Scientist: The target is DNA topoisomerase IV from unclassified Flavobacteriaceae, possibly a single domain: MRLFFRFVLVFILFTACYTTERNCKPFQTGSYSFYTVVDGDTLSSRFVRNDSIEIDYFFATPDTANIRWVSDCECIVTKRNPLTFQEAKAVQMKILSTFEDGYIFEYNLVGDRSNVQRGRVKREME

The starting design is a 66-residue minibinder: SDEETKELIRALVKELKRLEAERAALEAAGEEDSPEGRRTDRKIEAVQKELRKFYYAIFFFFAGEQ

Where do they meet?

Colleague: Mostly on the target's strands and neighbouring loops. The binder's first helix lies against target residues Val38 to Leu43. Its second helix meets Phe34, Phe58, Phe59 and Tyr107, and its tail runs past Tyr35 and Val37. Every structure and binding effect here is calculated, and none is measured.

Scientist: What happens with p.Tyr56Arg in the second helix and p.Glu65Gln in the tail?

Colleague: Predicted affinity rises, making this the working design. Arg56 keeps tyrosine's packing and adds hydrogen bonds to the target backbone at Val77, Glu87 and Lys89, which suits a long hydrogen-bond donor. Gln65 pairs backbones with target Val37. Either mutation could be responsible.

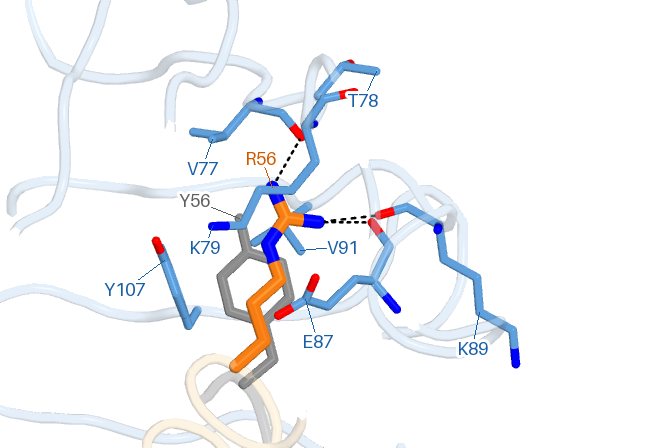
The site of p.Tyr56Arg, with the old side chain gray, the new one orange, and target residues including Val77, Glu87 and Lys89 blue. In every panel, a dashed line is a polar contact in that particular model; the description keeps to bonds found in a majority of the models.

Scientist: And p.Gln48Phe with p.Phe59Pro, both in the second helix?

Colleague: Predicted affinity falls sharply, and no reliable pose emerges. The original residues packed against target Phe59 and Phe34, respectively. Proline lacks a backbone NH and may disrupt the helix.

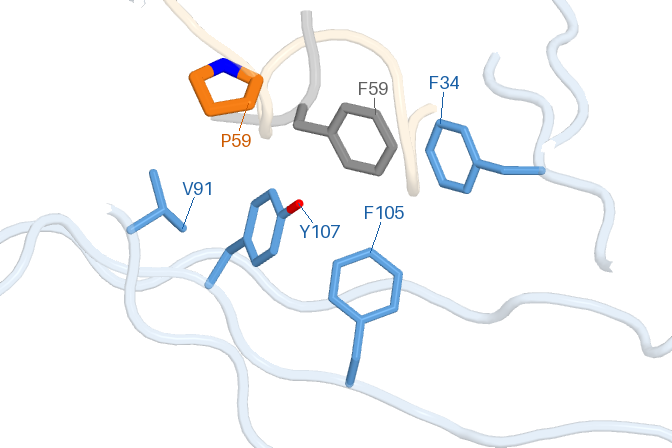
Here p.Phe59Pro is overlaid on the earlier pose, beside target Phe34, Phe105 and Tyr107.

Scientist: What about p.Ile58Val, in that helix, with p.Gln65Val?

Colleague: They are expected to hurt badly. Ile58 packed against target Leu43 and Phe58, which the shorter valine hardly reaches. Val65 trades the Val37 pairing for contact with target Arg120.

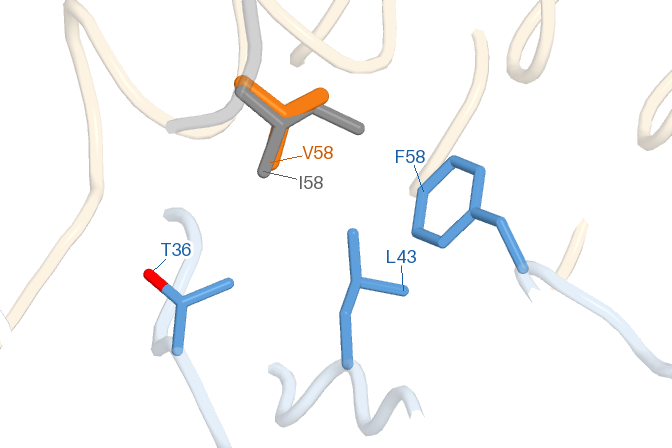
A view of p.Ile58Val with target Thr36, Leu43 and Phe58.

Scientist: How do the helix neighbours p.Tyr55Arg and p.Arg56Pro fare?

Colleague: Predicted affinity decreases. Arg55 gives up tyrosine's hydrogen bond to target Ser45 and forms a salt bridge with Asp63, but nears the like-charged Lys79. Pro56 loses arginine's bonds to the target backbone and may strain the helix.

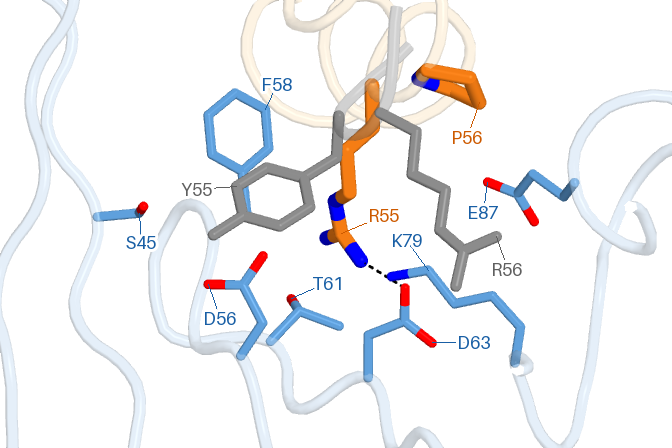
Both p.Tyr55Arg and p.Arg56Pro appear with target Ser45, Asp63, Lys79 and Glu87.

Scientist: And p.Phe59Met with p.Phe60Trp, further along?

Colleague: This pair is expected to hurt. Met59 still touches target Phe34. Trp60 stays against Tyr107 and Leu109 but loses the backbone hydrogen bond to Gln117, perhaps because its larger ring sits differently.

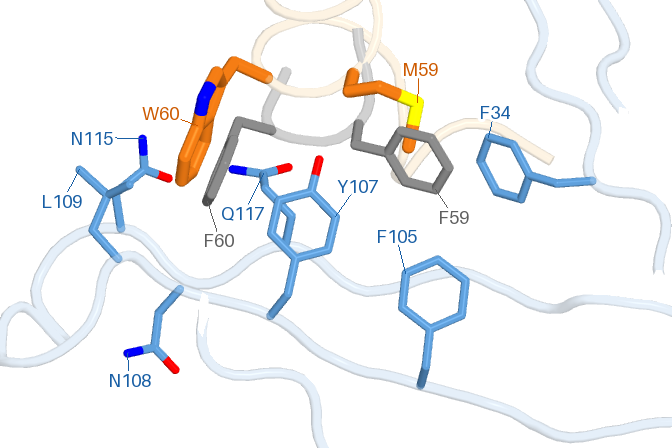
Target Phe34, Tyr107, Leu109 and Gln117 are drawn around p.Phe59Met and p.Phe60Trp.

Scientist: What of p.Lys14Arg in the first helix, with p.Gln48Asn and p.Phe59Trp?

Colleague: Predicted affinity falls. Trp59 extends beyond target Phe34 to Phe105 and Tyr107, and Asn48 still meets target Phe59. The formerly peripheral position 14 gains a salt bridge with target Asp39, while binder Arg10 loses its own. Binder Leu16 also leaves target Phe59, so the losses may outweigh the added packing.

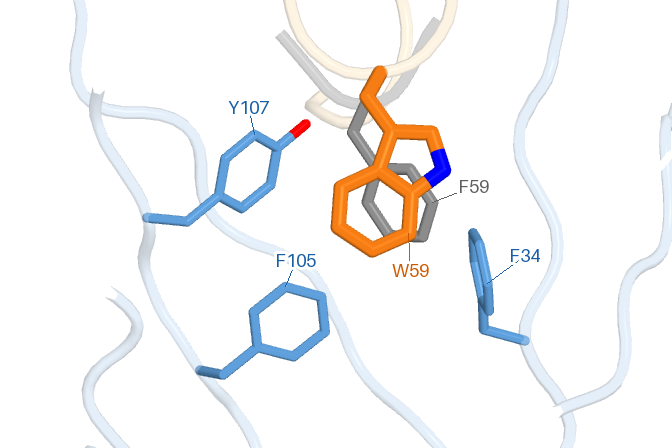
A close-up of p.Phe59Trp with target Phe34, Phe105 and Tyr107.

Scientist: And p.Ile58Tyr with p.Ala63Met, at the start of the tail?

Colleague: The mutant's predicted affinity decreases. Met63 reaches target Phe34 and Phe105, where alanine only grazed the surface. Tyr58, however, makes no stable contact, suggesting its ring fits poorly in isoleucine's place.

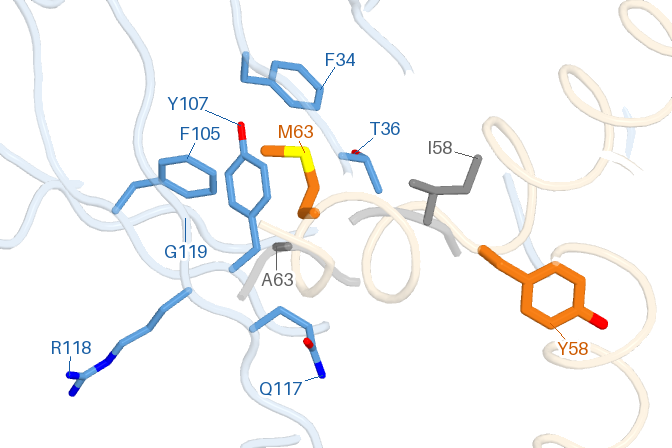
Here p.Ile58Tyr and p.Ala63Met appear with target Phe34, Thr36 and Phe105.

Scientist: What about p.Lys17Arg in the first helix and p.Leu51Ser in the second?

Colleague: Predicted affinity falls steeply. Arg17 keeps the hydrogen bond to target Thr42's backbone but stops packing against Asp41. Ser51 still touches target Phe59, though a small polar group probably covers that ring less well than leucine.

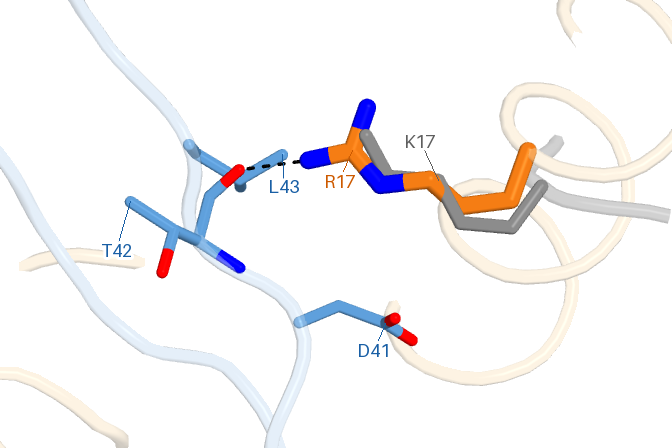
A view of p.Lys17Arg beside target Asp41, Thr42 and Leu43.

Scientist: And p.Arg56Tyr with p.Ala63Ser?

Colleague: Together they are expected to hurt. Ser63 gains a hydrogen bond to target Arg118's backbone, but Tyr56 retains only arginine's packing, and binder Gln65 separates from target Val37.

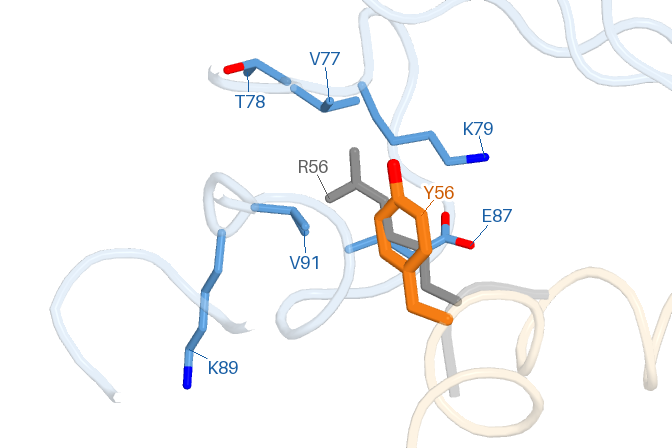
Target Val77, Lys79, Glu87 and Lys89 are shown around p.Arg56Tyr.

Scientist: How about p.Arg10Thr in the first helix and p.Phe62Tyr at the end of the second?

Colleague: Predicted affinity barely moves, so the working design stays. Thr10 cannot form a salt bridge with target Asp39, but binder Lys14 takes over, possibly compensating. Tyr62 keeps phenylalanine's contacts with target Thr36 and Val38, adding some packing on Thr36.

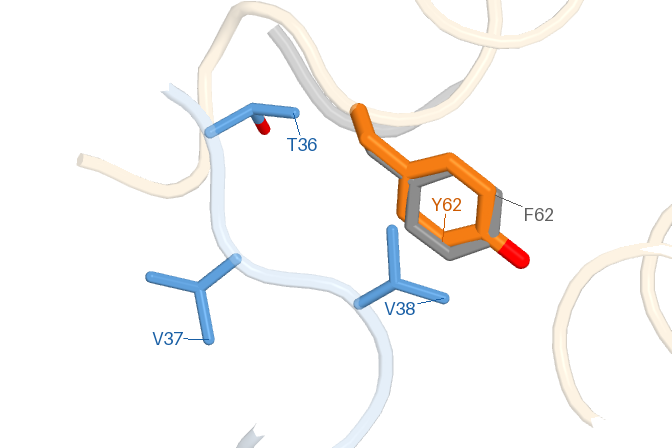
A close-up of p.Phe62Tyr with target Thr36, Val37 and Val38.

Scientist: And p.Arg56Trp with p.Ala63Ile?

Colleague: Predicted affinity is essentially unchanged, and neither is kept. Trp56 loses arginine's hydrogen bonds but lies against target Val77, Thr78, Lys79 and Val91. Ile63 packs against Phe34, Gln117 and Arg118, and its backbone bonds to Thr36. These gains may offset the losses.

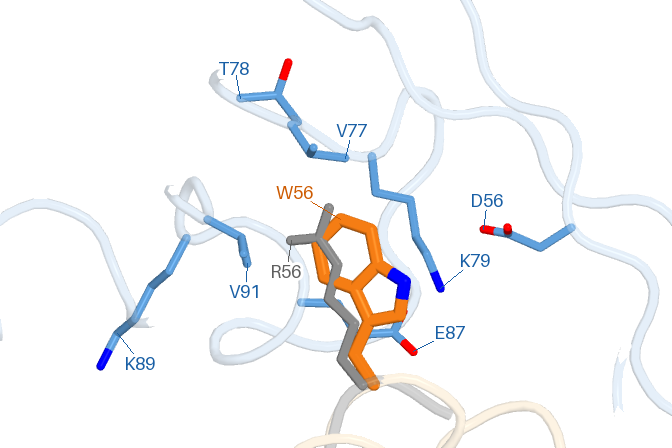
Here p.Arg56Trp sits among target Val77, Thr78, Lys79 and Val91.

Scientist: What do p.Arg10Tyr and p.Ala63Gly do?

Colleague: Predicted affinity increases, and this becomes the working design. Tyr10 gives up the salt bridge and lays its ring against target Val38 and Asp39. Gly63 makes a backbone hydrogen bond to Thr36 that alanine lacked. Binder Tyr55 loses target Ser45, while Arg56 gains Gln86 and Leu109. Neither mutation can be credited alone.

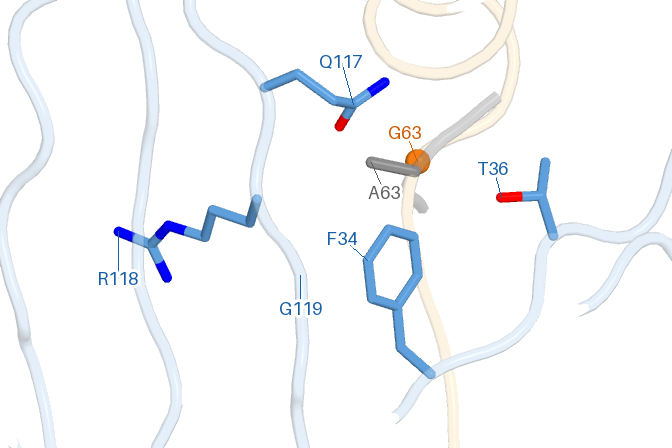
A view of p.Ala63Gly with target Phe34, Thr36 and Arg118.

Scientist: And p.Tyr55Lys, p.Arg56Tyr and p.Gly63Ser together?

Colleague: They are expected to hurt severely, leaving no trustworthy pose. Tyr55 packed against target Asp56 and Phe58, while Arg56 and Gly63 supplied hydrogen bonds. Disturbing all these anchors at once may be too much.

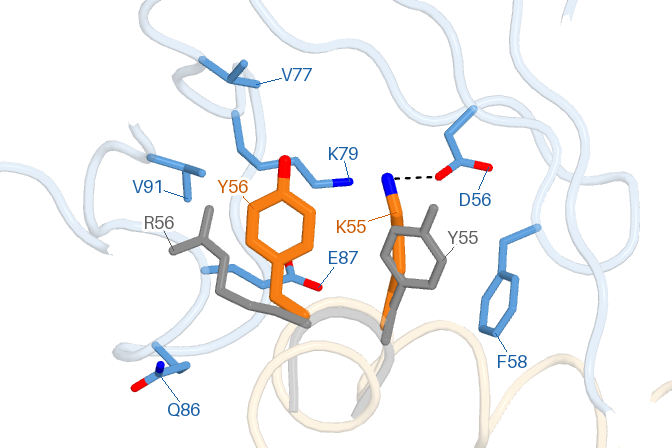
Both p.Tyr55Lys and p.Arg56Tyr appear with target Asp56, Phe58, Gln86 and Glu87.

Scientist: What about p.Tyr55Arg with p.Phe59Leu?

Colleague: Predicted affinity holds about level, so the working design stands. Arg55 keeps contact with target Phe58, bonds to Ser45 and forms a salt bridge with Asp56. Leu59 covers less surface than phenylalanine but retains Phe34 and Tyr107, adding a backbone hydrogen bond to the latter. The exchanges seem to balance.

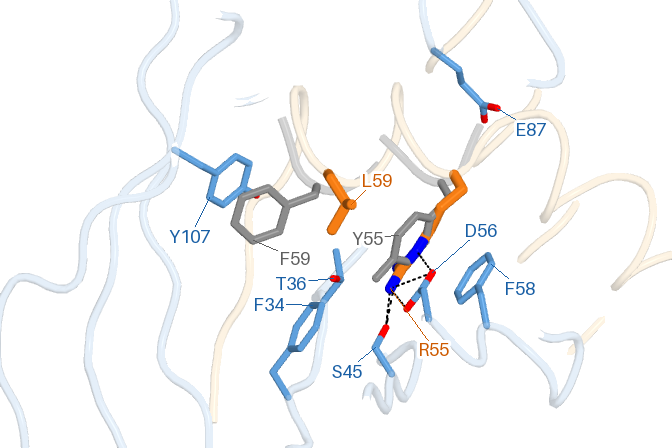
Target Phe34, Ser45, Asp56 and Tyr107 are drawn with p.Tyr55Arg and p.Phe59Leu.

Scientist: And p.Tyr55Pro with p.Phe59Leu?

Colleague: Predicted affinity falls dramatically, with no dependable pose. Since Leu59 is tolerated alongside Arg55, proline is the likely cause. It removes the ring that met target Asp56 and Phe58 and probably distorts the helix.

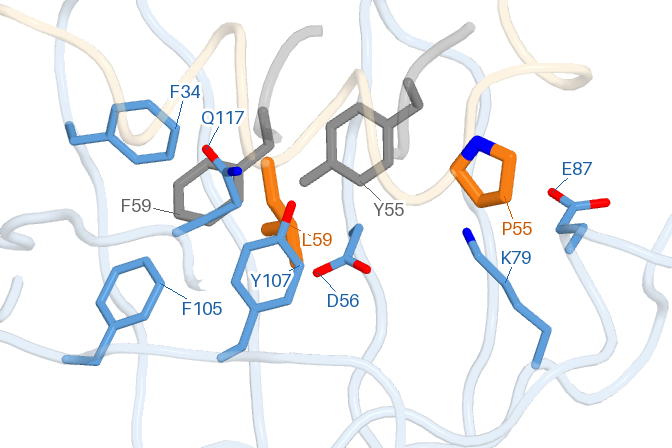
Here p.Tyr55Pro and p.Phe59Leu appear with target Phe34, Asp56 and Tyr107.

Scientist: How do p.Tyr10His and p.Gln48Met fare?

Colleague: There is a large decrease in predicted affinity. His10 still meets target Val38 and Asp39, and Met48 still meets target Phe59. Binder Arg56 loses Gln86 and Leu109, but other contacts form, so the size of the drop is unexplained.

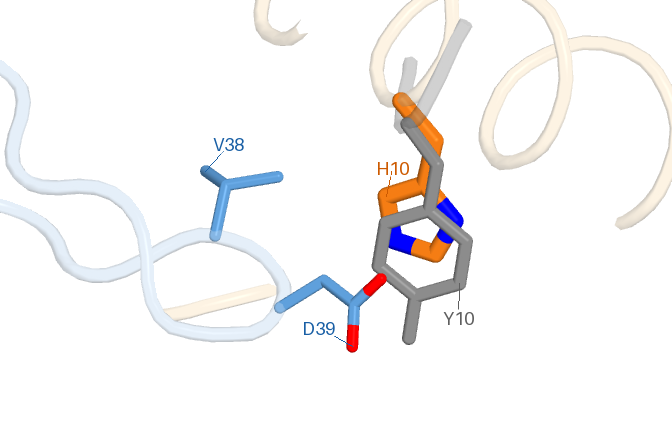
A close-up of p.Tyr10His beside target Val38 and Asp39.

Scientist: And p.Tyr55Arg and p.Phe59Leu with p.Gln66Ser at the tail's tip?

Colleague: Predicted affinity rises, and all three enter the working design. Arg55 again engages target Ser45 and Asp56, and Leu59 meets Phe34 and Tyr107. That pair alone was neutral, so Ser66 appears to make the difference in this setting. It keeps glutamine's packing against target Arg120, Val121 and Lys122 but loses hydrogen bonds to Ser33 and Tyr35, so its contacts don't explain the gain.

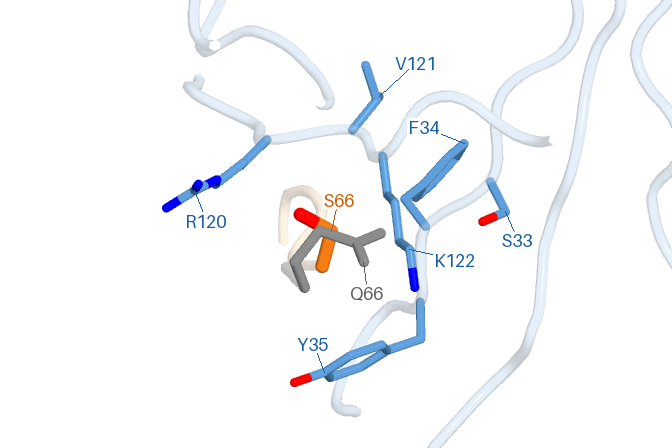
A view of p.Gln66Ser with target Ser33, Tyr35, Arg120, Val121 and Lys122.

Scientist: Which design is best overall?

Colleague: That one, with predicted affinity far above the start and a confidently modelled interface: SDEETKELIYALVKELKRLEAERAALEAAGEEDSPEGRRTDRKIEAVQKELRKFRRAILFFFGGQS

It carries p.Arg10Tyr, p.Tyr55Arg, p.Tyr56Arg, p.Phe59Leu, p.Ala63Gly, p.Glu65Gln and p.Gln66Ser.

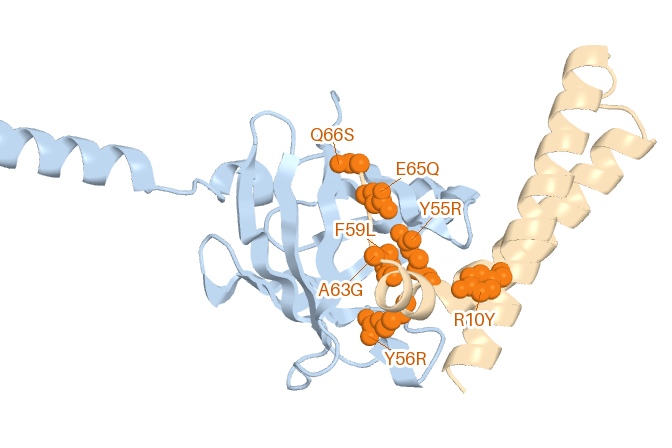
The final complex, with the target pale blue, the binder pale orange, and side chains changed from the start as orange spheres.

Scientist: So what does this target want from a binder?

Colleague: The predictions favor an intact second helix with hydrophobic anchors: Leu51 against target Phe59, Ile58 against Leu43, leucine or phenylalanine at 59 against Phe34, and Phe60 against Tyr107 and Leu109. Beside them, they favor Arg55 near target Ser45 and Asp56, and Arg56 bonding to the backbone around Glu87, though aromatics can serve at both positions.

In the first helix, they favor Tyr10 over target Val38 and Asp39, with Lys17 reaching Thr42. In the tail, they favor Gly63, Gln65 and a small Ser66, with the backbone bonding to target Thr36, Tyr35 and Arg120.

They argue against proline in the second helix, resizing Ile58, enlarging Phe60 and making Leu51 small and polar, although each of those mutations comes paired with another.